Mutating a minibinder against a maize ARM repeat protein

The target is an ARM repeat superfamily protein from Zea mays.

Target sequence: MSRASWAAEGCAGAWAAEKVERALDQRRMKVVEIGGAQELLNVLEGAKDDKTRKETLKALAALSKSEEAAGFLDKVGAYAIVSSTPDSQEYAEIQTYKTSLLTAFDQLKS

Starting binder sequence: PAELERRLPGSPDFHRIVTEALRMAGEEMAGVPPGDDSGDRFLELFLPYLEQLRAEWIRRMAAQ

Computed backbone of the complex, before any changes:
């Protein structure tokens, strides 16, 4: 195990990381395909508490690591909804997720 | 079943399902130390919960 383990980590490490990222992109797009990405925006827009906003933004930020999913979110109006979401002192993560999402949308460049 | 899959997105029931999946994933993440892959970890929890709740809803509606 350990000899095969170091070989896998050394030679296959970059290949394994690339394969994991592609699998994550497929999962990101599965959320989009079943309507989850649009509904996450609906949940964010309607949220009444910062904990819900934090969790929803976390999910959206994770989706936006896929260029295809980020493109979908941008096309359905995510920029405005994310921009208008209140920042929070108690949940500083909100500011981080908002910045990550808005940067991803800006980088798509129409 | 295909009709139910088409009707679910955009409905109040889907809003509840997505909100619950977020809550369930968030609760599991509370015991996990933060790291560079926290968002990827969250997605790995969120998607199965979302799919589970969606499948349960479809099963329930199809049985009525």
């Amino acid at each position: 195990m350990s000899r095969a383990s170091w070989a896998a980590e050394g030679c296959a490490g970059a290949w394994a990381a690339e394969k994991v990222e592609r699998a994550l992109d497929q999962r990101r797009m599965k959320v989009v395909e079943i309507g989850g990405a649009q509904e996450l925006l609906n949940v964010l827009e309607g949220a009444k508490d910062d904990k819900t906003r934090k969790e929803t933004l976390k999910a959206l930020a994770a989706l936006s690591k896929s260029e295809e999913a980020a493109g979908f979110l941008d096309k359905v109006g995510a920029y405005a909804i994310v921009s208008s979401t209140p920042d929070s002192q108690e949940y500083a993560e909100i500011q981080t997720y908002k910045t990550s999402l808005l940067t991803a949308f800006d980088q798509l460049k129409s | 079943p295909a009709e139910l899959e088409r009707r679910l997105p955009g409905s109040p029931d889907f809003h509840r399902i997505v909100t619950e999946a977020l809550r369930m994933a968030g609760e599991e993440m509370a015991g996990v130390p933060p790291g560079d892959d926290s968002g990827d970890r969250f997605l790995e929890l969120f998607l199965p919960y979302l799919e589970q709740l969606r499948a349960e809803w479809i099963r329930r509606m199809a049985a009525q």

All structures and binding effects described here come from computational prediction, and none has been measured.

1. Is predicted binding increased, decreased or unchanged by L22A in the binder? Greatly decreased relative to the template, meaning the best design so far, which here is the starting binder. L22, in the binder's second helix, rests against target L40 and T56. Alanine reaches neither and only grazes target E55, so the likely cost is a gap where leucine supplied nonpolar contact. The template keeps L22.

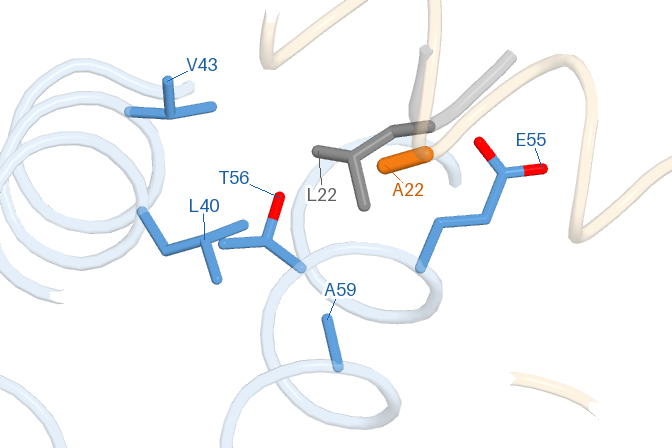
L22A near target L40, E55 and T56, with the old side chain in gray, the new one in orange and target residues in blue. In every panel, a dashed line is a polar contact in that particular model; the discussion ignores those that don't recur across predictions.

2. Is the F14R mutant predicted to bind worse than the template? Yes, far worse, and it is set aside. F14, also in the second helix, lies over target G35, G36 and E39. Glycines leave the backbone exposed, offering a surface that a nonpolar side chain can cover. Arginine may suit this poorly despite the nearby glutamate, but the mutant cannot be placed reliably on the target, so its contacts are unknown.

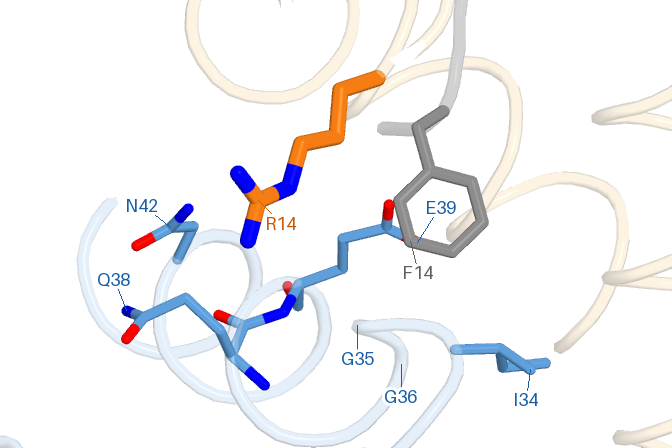
F14R near target G35, G36 and E39.

3. Does R54K help, hurt or make no difference in the prediction? It hurts. R54, in the binder's third helix, leans on target I34, which lysine only brushes. Both residues are positive, so arginine's greater reach and broad, flat tip probably matter more than its charge. Added contacts from binder F42 and L43 do not make up the loss, and R54 stays.

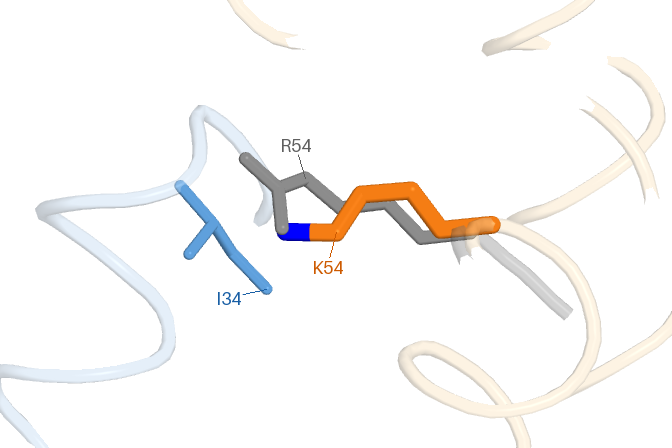
R54K beside target I34.

4. Before F14V goes on an order sheet, is it expected to hurt binding? Yes, severely, so the template keeps F14. The ring's contacts with target G35, G36 and E39 give way to a complex too uncertain to interpret. Valine is nonpolar but short and branched near the backbone, which suggests that hydrophobicity is not enough here without suitable reach and shape.

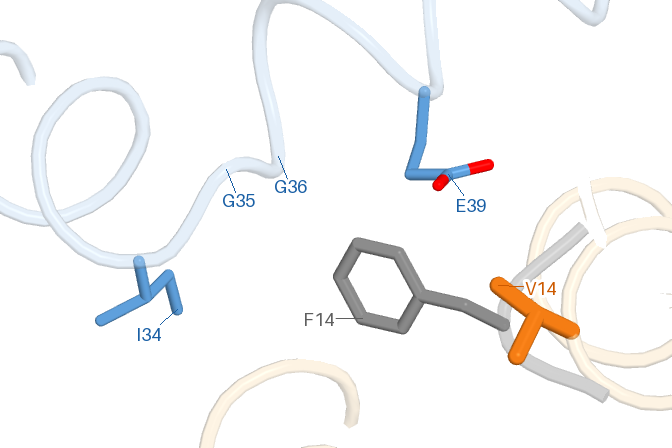
F14V near target G35, G36 and E39.

5. Do F14L, L43A and E51Q together give a better, worse or equivalent predicted binder? A much worse one, and none is kept. Binder L14 retains target E39 but leaves the glycines. In the third helix, A43 gives up leucine's contact with target R28 and scarcely reaches A62, while Q51 stays at the margin, near target R27 and K30. Lost coverage at 14 and 43 is a plausible cause, though the mutations cannot be judged separately.

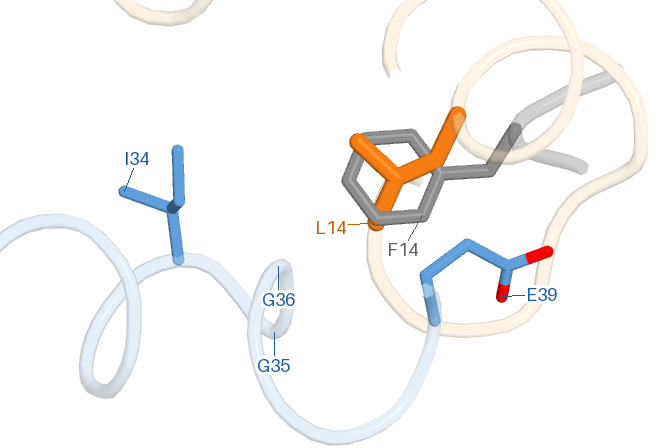
F14L, one of this mutant's mutations, near target G35, G36 and E39.

6. Is predicted binding preserved with G10H, L22N and F42S? No, it falls sharply, and the template stands. Binder loop residue G10 just skims target E39, and histidine makes no lasting contact. N22 meets target E55 and hydrogen bonds to T56, but loses L40. In the third helix, F42 lies against target K58 and A59, whereas serine hardly reaches K58. The new hydrogen bond apparently cannot offset the removal of large nonpolar side chains, although each mutation's share is unknown.

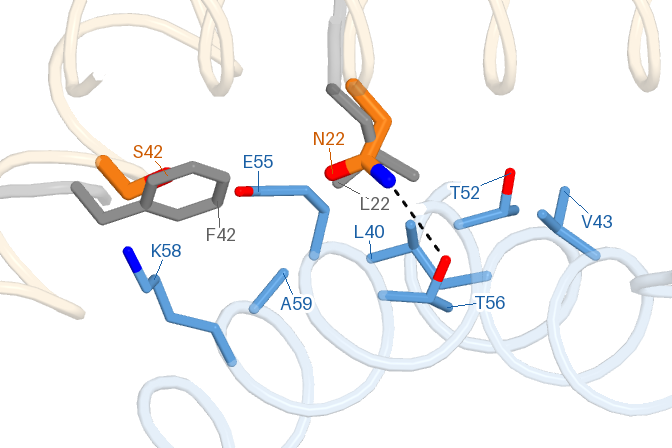
L22N and F42S near target L40, E55, T56, K58 and A59.

7. How do L43T, L47M and E51S together change predicted binding, if at all? They decrease it greatly and are dropped. Binder T43 loses target R28 and only grazes A62. L47, in the third helix, spans target R27, K30 and V31, and methionine keeps R27 and V31 without K30. Binder S51 loses glutamate's faint contact with that lysine. As in mutant 5, a smaller residue at 43 accompanies a large loss, which casts suspicion on it without isolating it.

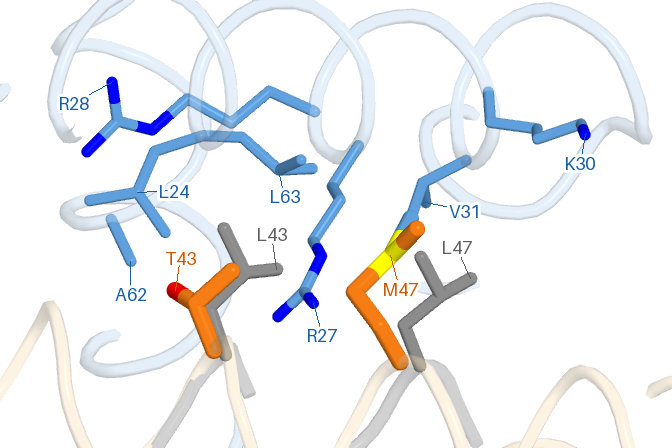
L43T and L47M near target R27, R28, K30, V31 and A62.

8. Is the G26R mutant a worse predicted binder than the template? Yes, it is worse, so G26 remains. This glycine in the binder's second helix has only a glancing contact with target E55. Arginine reaches both E55 and K51 on the target, but brings its positive charge close to that lysine. Repulsion may outweigh the extra contact.

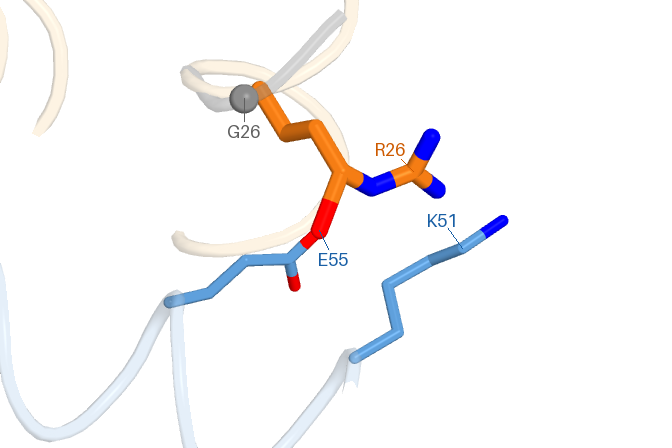
G26R near target K51 and E55.

9. Is L50T predicted to be helpful, harmful or neutral? Harmful, and it is not kept. L50, in the binder's third helix, sits against target I34, while the shorter, more polar threonine hardly meets it. Binder F42 and L43 add contacts elsewhere without rescuing the mutant. Together with R54K, this suggests that covering target I34 matters.

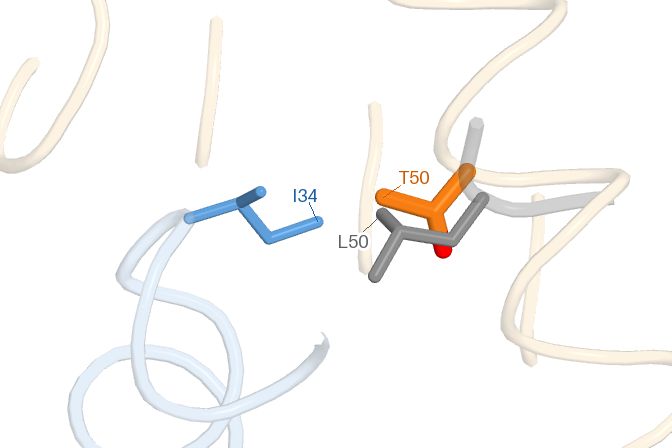
L50T beside target I34.

10. Would ordering L47A mean accepting weaker predicted binding? No, it actually helps, and this mutant becomes the template. Alanine keeps target R27 but gives up leucine's contacts with K30 and V31. Meanwhile, binder P48 settles against target R27, and binder E51 forms a salt bridge with R27 and rests against K30. The smaller side chain may give its neighbors room to engage these basic residues, repaying the contact it loses.

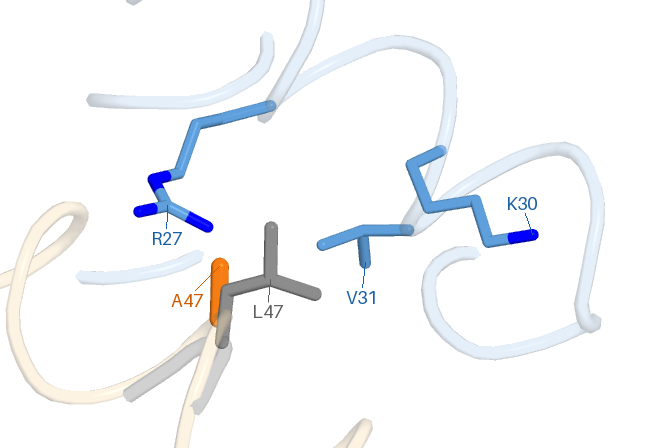
L47A near target R27, K30 and V31.

11. Is V18A modelled as a better, worse or equivalent binder? Worse than the new template, so V18 stays. From the second helix, valine contacts target E39 and L40, but alanine reaches only E39. As with L22A, shortening a nonpolar side chain withdraws it from target L40, which probably explains the decline.

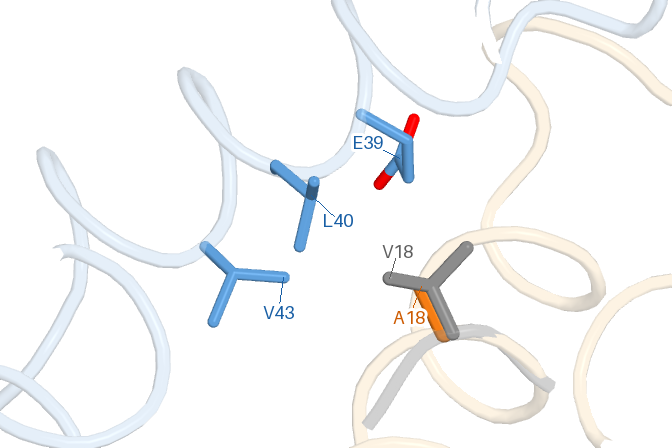
V18A near target E39, L40 and V43.

12. Does predicted binding hold up in the T19I mutant? Yes, it is essentially unchanged, and with no clear gain the template keeps T19. This threonine in the second helix only brushes target V43, whereas isoleucine makes fuller contact. The nonpolar pairing is chemically reasonable, but the position seems too peripheral for it to count.

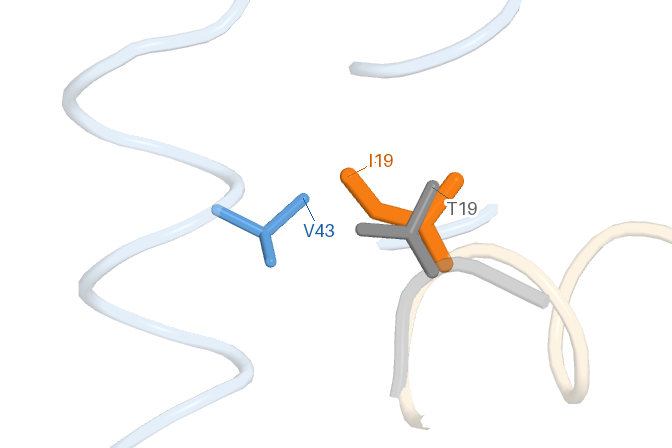
T19I beside target V43.

13. Do F46T, A47N and P48V together raise, lower or maintain predicted binding? They lower it and are discarded. F46, in the binder's third helix, touches target L40, while threonine finds no consistent partner. Binder N47 only skims target R27 and V31, and V48 loses proline's contact with R27. Binder L43 also shifts from target R28 toward A59, A62 and L63. Uncovering L40 and loosening the contact with R27 could both contribute.

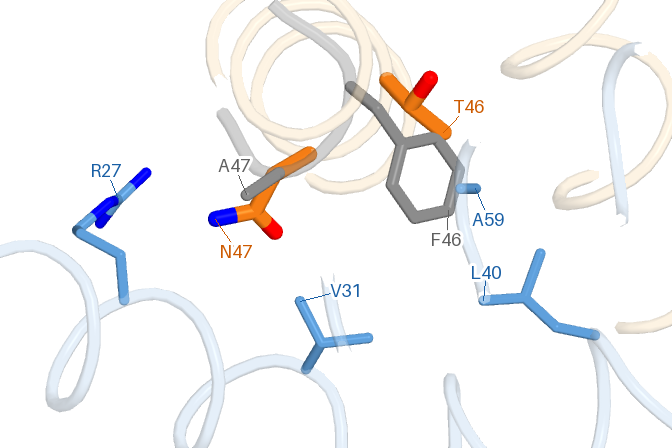
F46T and A47N near target R27, V31, L40 and A59.

14. Is the mutant with L22Y, D40Q and R54Y expected to bind worse than the template? Yes, far worse, and the template is unchanged. Binder D40, in the third helix, forms salt bridges with target R28 and K65, which neutral glutamine cannot reproduce. Tyrosine might also crowd the site of binder L22 by target L40 and T56, or fit target I34 less well than binder R54 does. These remain guesses, since the mutant has no trustworthy bound arrangement.

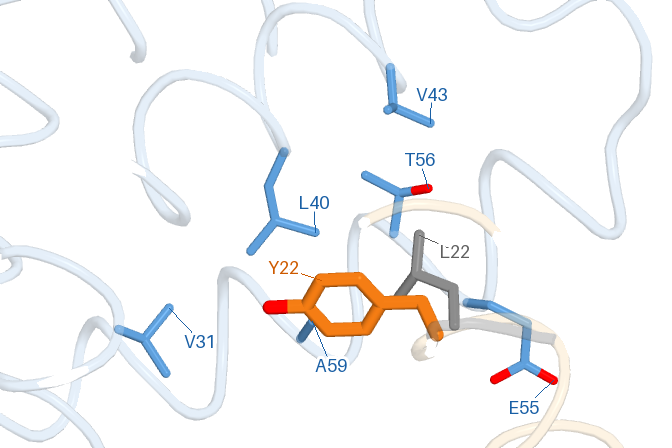
L22Y near target L40 and T56, with the mutant laid onto the template's pose.

15. What is the predicted effect of T19A, F46I and L50I: help, harm or neither? Considerable harm, so none is carried forward. Binder A19 loses a weak contact with target V43, and I46 leaves target L40 and just reaches A59. Binder L50 touches target V31 and I34 in this template, but isoleucine keeps only I34. The salt bridge from binder E51 to target R27 also disappears. The residues at 46 and 50 remain nonpolar, so shape may be the problem, though no single mutation can be blamed.

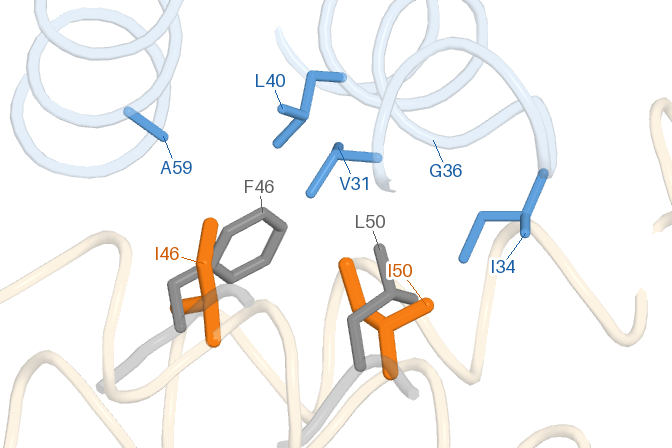
F46I and L50I near target V31, I34, L40 and A59.

16. If G26S is up for ordering, should binding be expected to suffer? No, it is essentially neutral, and the template retains G26. Serine turns a faint contact with target E55 into a closer one with a hydrogen bond. That bond may merely replace one made with water. Unlike arginine, serine brings no positive charge toward target K51, which could explain why it is tolerated.

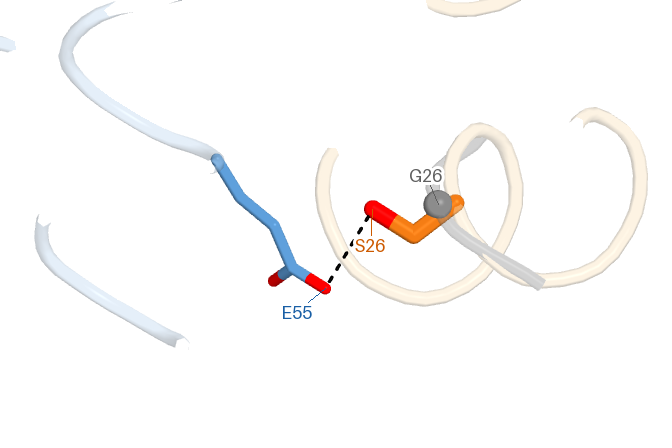
G26S beside target E55.

17. Is the predicted binder better, worse or equivalent with F14Y, V18W and F46V? Much worse, and the mutations are dropped. Binder Y14 keeps target E39 and hydrogen bonds to the backbone of I34, but leaves the glycines. Binder W18 spreads across target I34, G36, E39 and L40, while V46 loses touch with the target. Binder H15 also loses its hydrogen bond to target E39. The bulky tryptophan may displace its neighbors, although removing the ring at 46 could matter as much.

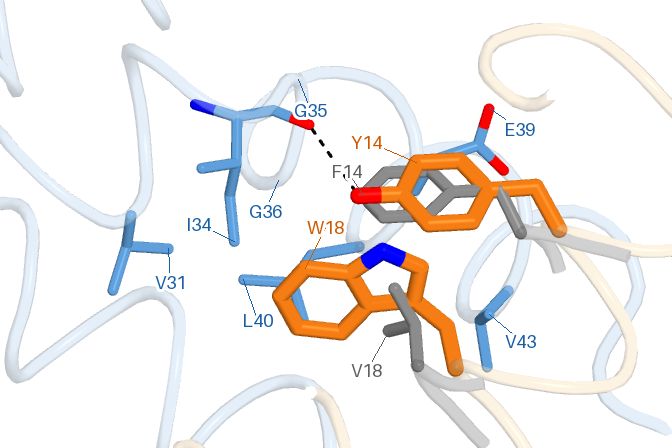
F14Y and V18W near target I34, G35, G36, E39 and L40.

18. Is predicted binding preserved with F14M, A47L and P48Q? It is preserved and improved, and all are carried forward. Binder M14 keeps target G35 and E39, though not G36, perhaps because its long, flexible side chain can follow the surface. The restored L47 again spans target R27, K30 and V31, while Q48 makes no persistent contact. Binder L43 gains target A59, A62 and L63, and binder D40 no longer sits close to the like-charged target E21. Replacing proline may ease strain in the third helix, but similar L43 contacts appear in poorer mutants, and the gain cannot be assigned to one mutation.

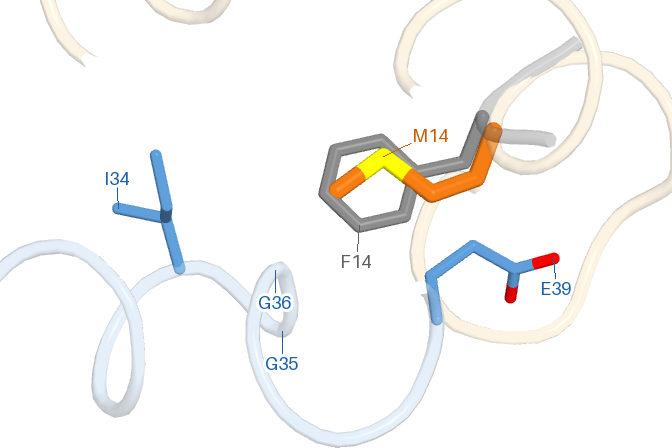
F14M, one of this mutant's mutations, near target G35, G36 and E39.

The best design overall is mutant 18, which has a confidently modelled interface and better predicted binding than the starting binder. Because position 47 returns to leucine, it differs from the start only by F14M and P48Q.

Final binder sequence: PAELERRLPGSPDMHRIVTEALRMAGEEMAGVPPGDDSGDRFLELFLQYLEQLRAEWIRRMAAQ

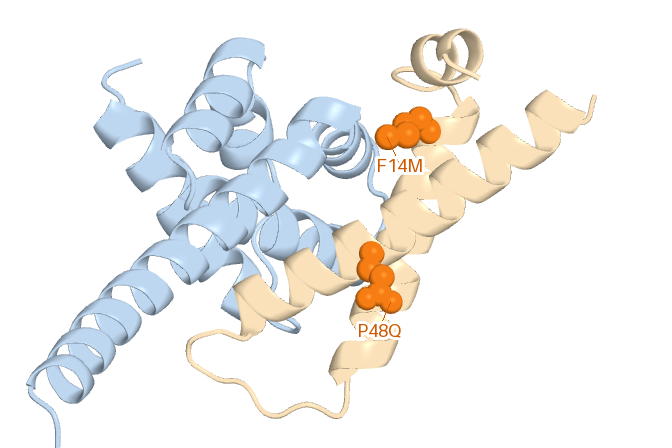
The final complex, with the target in pale blue, the binder in pale orange and the side chains that differ from the start as orange spheres.

The predictions favor a binder that covers this target's nonpolar surface with well-fitted side chains from its second and third helices. Binder V18, L22 and F46 converge on target L40, and binder L50 and R54 cover target I34. Position 14 favors a long nonpolar residue over target G35 and E39, either phenylalanine or, in the final combination, methionine. Large nonpolar residues at binder 42 and 43 cover the region around target A59, although the evidence for these and for F46 comes from combined mutations.

Polar contacts border this core in the final model: binder H15 hydrogen bonds to target E39, D40 pairs with target R28 and K65, and E44 pairs with target R27. Position 47 accepts alanine or leucine, with the preference apparently depending on the rest of the design. The predictions argue against shrinking the core residues, against arginine or valine at 14, and against a positive charge at 26 beside target K51. Extra contacts at the edge, as from T19I or G26S, bring no clear predicted benefit.